Scientist: How does a small protein grip a site where greasy side chains and exposed strand edges lie among charged residues?

Colleague: It must cover the hydrocarbon while giving polar groups partners or access to water. Our target is a YolD-like family protein from a Clostridiaceae bacterium. All structures and binding effects here come from computation, with no measurement behind them.

Scientist: The target sequence is: MKLERLITKGVQQNIPIEIQILLWNMQNKLRKQQKEINYLQVYRLEAIQKHLQLIEHTAEQPFYQMSYYCVVENAVTEKVYIIETDYHTKLVETMLLASEY

The starting minibinder, our first reference, is: MDLYKVRFNDFDDDDDDDDDDELFDILFDLMQAFSSLNPDDISDEVIETLAGIQRKLIKKMAPGYSFKYVSDDERERER

The two are predicted to dock like this:
């Protein structure tokens, strides 16, 4: 099954590319760790300092909660979703701002 | 809603996809190690140094990271 990844204009305009790459990596690690994941993955981003980013990754059914501090060029405060849609021939993950949902 | 298809491409012709996975694993390990520390105890000098290292890793991955606008009609045809 092919995996396709999309972002919204809101993500493209508001989430720095380095943080987008971090979120996709966290999503990849989740899929390697769990056989089955929820279609809705929640990433809460909080700027602790200019270069210090907090990312809280949560999901329900199965429950998942992990938080990471990471160093970035420009930390942001946003709530981001990655939502899975299964189209039978492919699996699509879309990254979007919570305000776009 | 405007959507953009995301692609990861290799930055360097020498590199394989396996090398990109290794860089992502190193980045993730750095994030986990950093998260075990008290953020109030981390000096600005350490933050700047680690930001420099992370920026170099991301710079290697970012040229292969691109996105392309996807119309609603294009999405329907790909079903």
């Amino acid at each position: 099954m092919k995996l396709e990844r999309l972002i919204t204009k809101g993500v493209q305009q508001n989430i720095p590319i380095e943080i987008q790459i971090l979120l996709w990596n966290m999503q990849n690690k989740l899929r390697k760790q769990q056989k089955e994941i929820n279609y809705l993955q929640v990433y809460r981003l909080e700027a602790i300092q200019k270069h210090l980013q907090l990312i809280e990754h949560t999901a329900e059914q199965p429950f998942y909660q992990m938080s990471y501090y990471c160093v970035v060029e420009n930390a942001v405060t946003e709530k981001v979703y990655i939502i899975e849609t299964d189209y039978h021939t492919k699996l699509v993950e879309t990254m979007l701002l919570a305000s776009e949902y | 809603m405007d959507l953009y298809k995301v692609r990861f491409n290799d930055f360097d012709d020498d590199d394989d996809d396996d090398d990109d996975d290794e860089l992502f694993d190193i980045l993730f390990d750095l994030m986990q190690a950093f998260s075990s520390l008290n953020p109030d105890d981390i000096s600005d000098e350490v933050i700047e140094t680690l930001a420099g290292i992370q920026r170099k890793l991301i710079k290697k991955m970012a040229p292969g990271y691109s996105f392309k606008y996807v119309s609603d009609d294009e999405r329907e045809r790909e079903r």

What do the binder edits A51S and R55G do in its second helix?

Colleague: The mutant is computed to be neutral. Ser51 touches target Val71 as alanine does, while Gly55 gives up arginine's salt bridge to target Glu73, suggesting that bridge is dispensable.

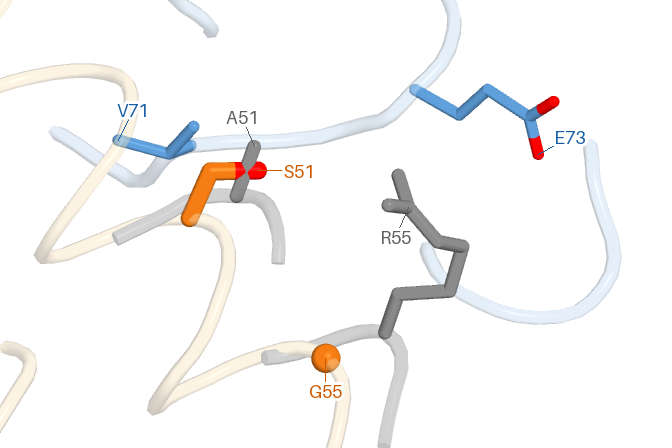
A51S and R55G near target Val71 and Glu73, with old side chains gray, new ones orange and target residues blue. The close-ups each come from a single predicted structure, whose polar contacts are dashed; some don't hold up in repeat predictions, and the text doesn't count them.

Scientist: What about F24E and F34L in the first helix, with Q54S in the second?

Colleague: Again, no real change is predicted. Glu24 trades contact with target Asn25 for a salt bridge to Lys32. Leu34 leaves target Leu52 but reaches Tyr69 and Cys70, and Ser54 preserves the hydrogen bond to the target's Val71 backbone.

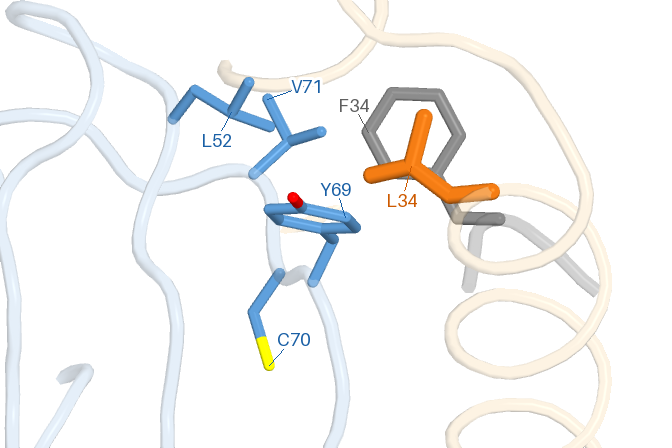
F34L beside target Leu52, Tyr69, Cys70 and Val71.

Scientist: And F24K, F34Y and A62G?

Colleague: That combination is computed to be unfavorable. No reliable bound structure emerges, so the cause is unclear. A hydroxyl might sit poorly by target Leu52 and Val71, lysine might repel nearby target lysines, or glycine might loosen the second helix.

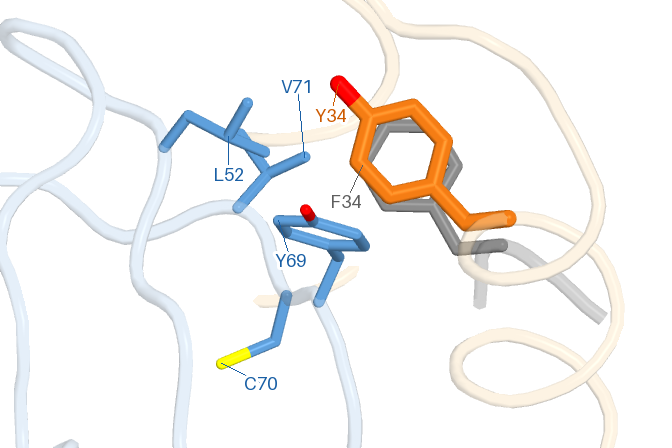
F34Y with target Leu52, Tyr69, Cys70 and Val71.

Scientist: How do the loop edits D2N and P39I fare with Q54M?

Colleague: They come out neutral in the prediction. Asn2 retains the backbone hydrogen bond to target Lys9, and Ile39 still meets target Tyr69. Met54 exchanges a hydrogen bond for nonpolar contact with target Cys70 and Val71, while binder Arg55 loses its salt bridge.

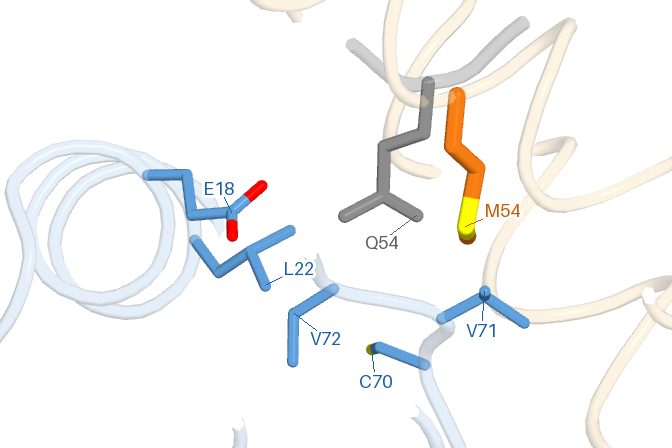
Q54M among target Glu18, Leu22, Cys70, Val71 and Val72.

Scientist: Suppose the edits are D2E and A51R?

Colleague: Computed binding is essentially unchanged. Glu2 forms a salt bridge with target Lys9, and Arg51 forms one with target Glu73. Exposed charge pairs compete with water, which may explain the lack of gain.

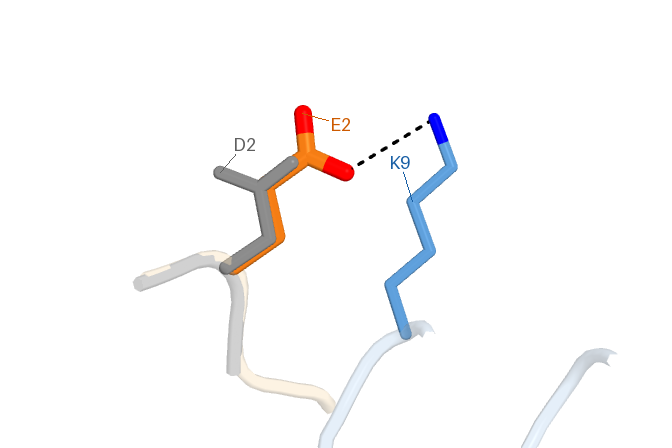
D2E next to target Lys9.

Scientist: What happens with D2N and Y65N?

Colleague: This mutant is computed to be strongly unfavorable, and its placement on the target is uncertain. In the reference, the binder's loop residue Tyr65 lies against target Ile17, Gln20, Ile21 and Trp24, hydrogen-bonding to Gln20 and Trp24. Since D2N is tolerated in an earlier mutant, losing that ring is the likelier cause.

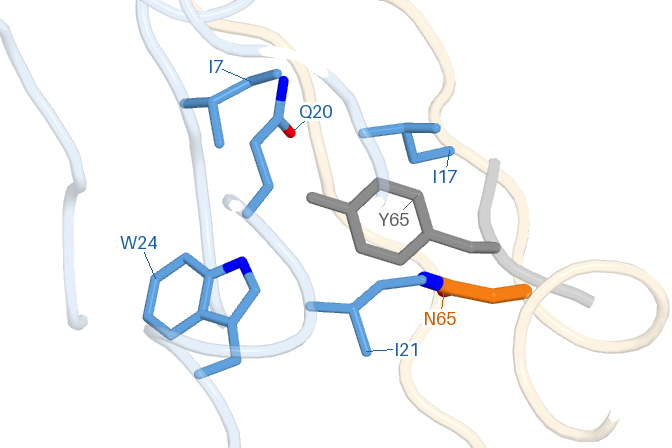
Y65N with target Ile7, Ile17, Gln20, Ile21 and Trp24.

Scientist: And L3M in the first strand, plus F24S and E48N?

Colleague: The computed effect is neutral. Met3 extends from target Thr8 to Leu6 and Thr94, and Ser24 hydrogen-bonds to target Asn25, but Asn48 drops the bond to target His51. Gains and losses may cancel.

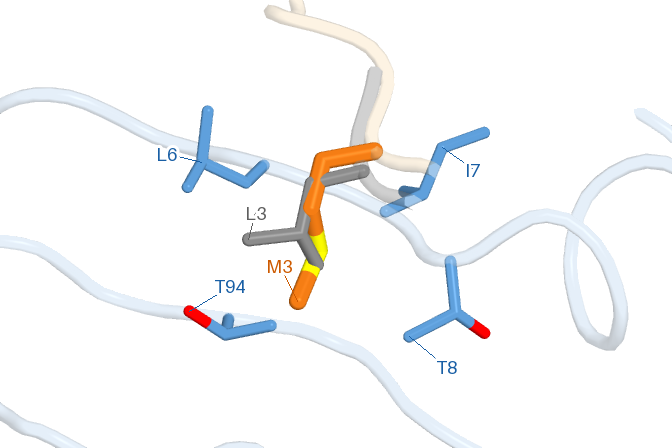
L3M beside target Leu6, Ile7, Thr8 and Thr94.

Scientist: What of P39A, Y65S and F67T?

Colleague: Together they are computed to be unfavorable, with no trustworthy complex to inspect. Both Tyr65 and Phe67, a second-strand residue that rests on target Ile7 and Gln12, become small and polar. That plausibly uncovers hydrophobic surface, though P39A could contribute.

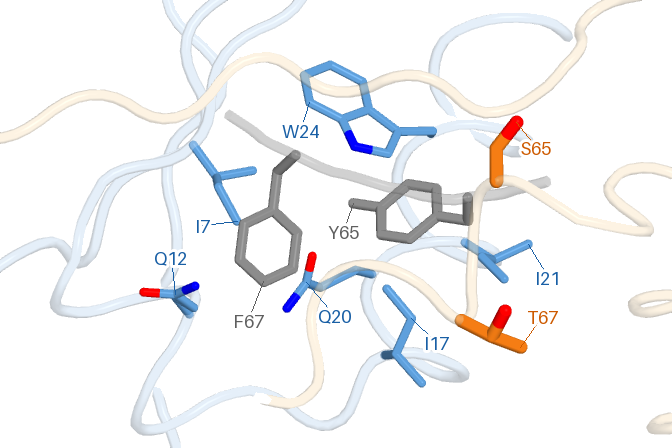
Y65S and F67T near target Ile7, Gln12, Ile17, Gln20, Ile21 and Trp24.

Scientist: How about F8L in a loop, F34L, and E78R in the third helix?

Colleague: The prediction hardly moves. Arg78 turns a like-charge encounter with target Glu4 into a salt bridge, but approaches the positive Lys90. Leu8 only grazes target Trp24 and Asn25, where phenylalanine covers Ile21 and Trp24, and Leu34 contacts just target Tyr69.

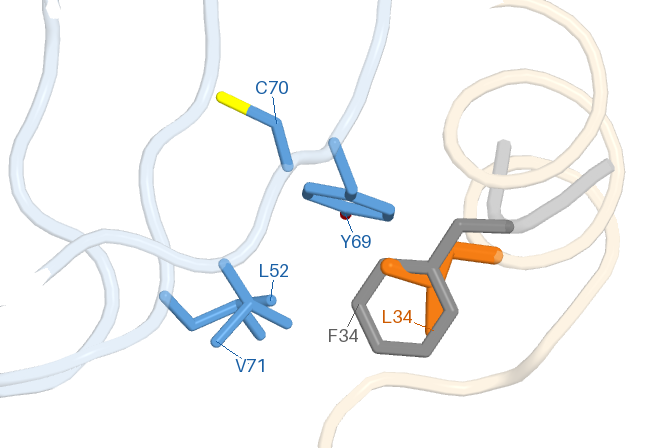
F34L with target Leu52, Tyr69, Cys70 and Val71.

Scientist: What if F34L comes with S35T and A51R?

Colleague: This mutant is computed to be favorable and becomes the reference. Thr35 keeps serine's hydrogen bond to the target's Tyr69 backbone and adds contact with Tyr68 and Tyr69, plausibly through its extra methyl. Leu34 meets target Leu52, Tyr69 and Cys70, while Arg51 pairs with Glu73. F34L and A51R also occur in neutral mutants, so threonine or the combination may be responsible.

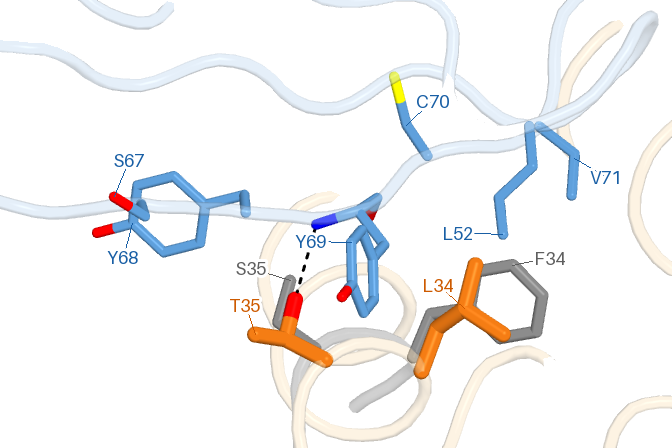
F34L and S35T along target Leu52 and Ser67 through Val71.

Scientist: From there, what do P39E and the second-helix edit I58F do?

Colleague: The pair is computed to be favorable, and both carry forward. Glu39 stays against target Ile48 and Tyr69 and adds a hydrogen bond to that tyrosine, which proline cannot make. Phe58 shifts coverage from target Ile21 and Leu22 to Ile17, Glu18 and Ile21. Either edit could supply the gain.

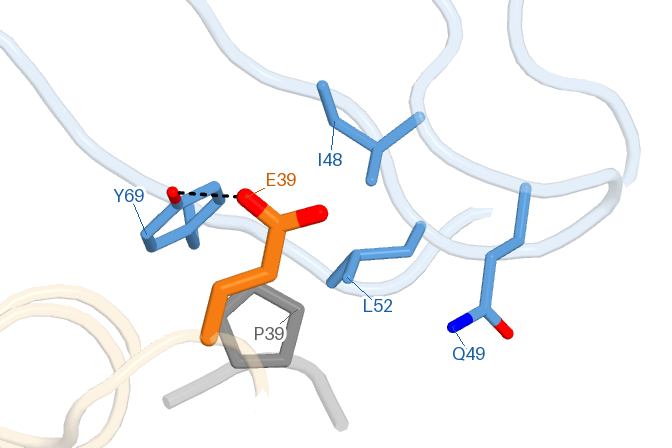
P39E near target Ile48, Gln49, Leu52 and Tyr69.

Scientist: And D10L in a loop, M31F in the first helix, and Y65P?

Colleague: The result is computed to be unfavorable. Leu10 gains contacts with target Arg5 and Trp24, and Phe31 keeps methionine's partners, target Tyr68 and Cys70. Pro65, however, makes none of tyrosine's contacts, which again points toward that position.

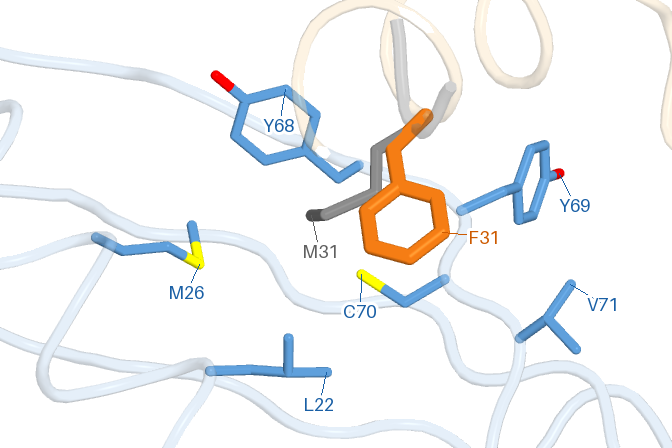
M31F among target Leu22, Met26 and Tyr68 through Val71.

Scientist: What follows from L3Y with Q54M?

Colleague: These edits are computed to be favorable, giving a new reference. Tyr3 spreads across target Leu6, Thr8 and Thr94, where leucine reaches only Thr8. Met54 lies on target Val71, replacing glutamine, which in the preceding reference hydrogen-bonds to Glu18. Broader nonpolar coverage may help, but Met3 reaches the same partners in a neutral mutant, so contacts alone don't settle it.

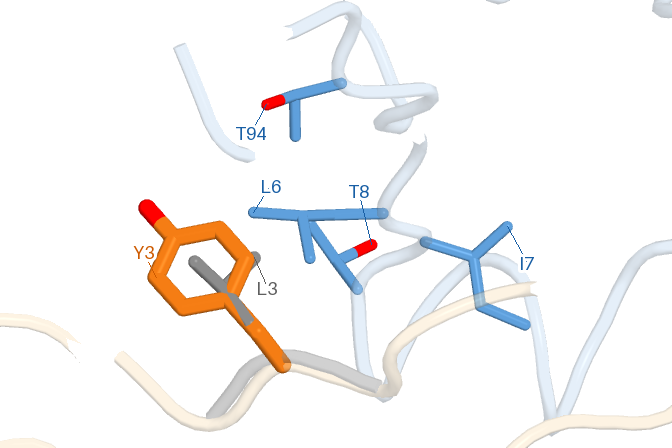
L3Y beside target Leu6, Ile7, Thr8 and Thr94.

Scientist: How about V6I in the first strand, with R51Y and E78R?

Colleague: Their predicted effect is neutral. Ile6 keeps the backbone pairing with target Arg5 but loses contact with Trp24. Tyr51 replaces the salt bridge to target Glu73 with a hydrogen bond, and Arg78 finds no lasting partner.

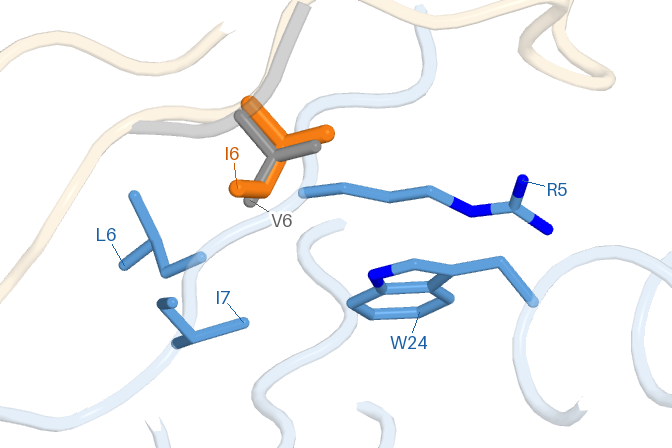
V6I with target Arg5, Leu6, Ile7 and Trp24.

Scientist: And the loop edits D14P and V70L, together with E78L?

Colleague: The mutant is computed to be favorable and takes over as the reference. Leu70 and Leu78 both newly reach target Leu6. Replacing Glu78 sacrifices a salt bridge to target Lys90 but removes a negative charge near Glu4. Covering Leu6 is a plausible benefit, while Pro14 has no steady contact and any effect is probably indirect.

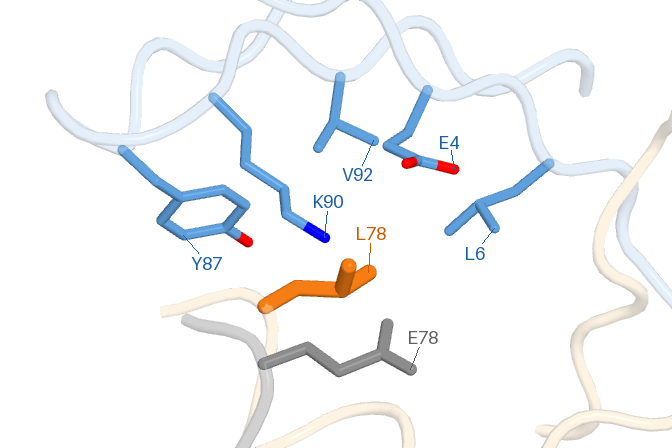
E78L among target Glu4, Leu6, Tyr87, Lys90 and Val92.

Scientist: What about D21E in the first helix, F58Y and L78K?

Colleague: They are computed to be unfavorable. Glu21 keeps aspartate's salt bridge to target Lys32, but Tyr58 loses target Ile21, and Lys78 leaves target Leu6 for a backbone hydrogen bond with Lys90. The lost hydrophobic contacts may explain the decline.

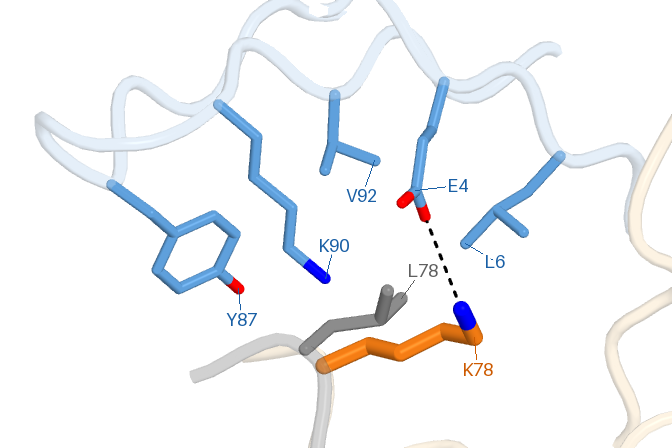
L78K among target Glu4, Leu6, Tyr87, Lys90 and Val92.

Scientist: Which design is best overall?

Colleague: The one carrying L3Y, D14P, F34L, S35T, P39E, A51R, Q54M, I58F, V70L and E78L. It is computed to be far more favorable than the start, with a confidently modelled interface.

Its sequence is: MDYYKVRFNDFDDPDDDDDDDELFDILFDLMQALTSLNEDDISDEVIETLRGIMRKLFKKMAPGYSFKYLSDDERERLR

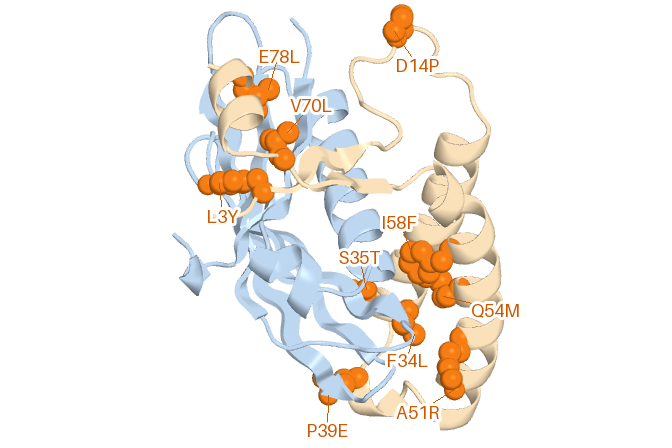
The whole final complex, with the target pale blue, the binder pale orange and side chains that differ from the start as orange spheres.

Scientist: So what does this target want from a binder?

Colleague: The predictions favor backbone pairing from binder positions 2, 4 and 6 to target Lys9, Ile7 and Arg5, with Tyr3, Leu70 and Leu78 covering target Leu6. Against the target helix bearing Ile21 and Trp24, they favor aromatic rings at binder positions 58 and 65. Along target Tyr68 to Val71, they favor nonpolar side chains at 31, 34 and 54, with hydrogen bonds from binder Thr35 and Glu39.

Added salt bridges bring no dependable predicted gain. Because the edits come in groups, individual roles remain inferences, but the predictions argue against extra hydroxyls at 34 and 58, lysine in place of Leu78, and above all replacing the binder's Tyr65 with a smaller residue.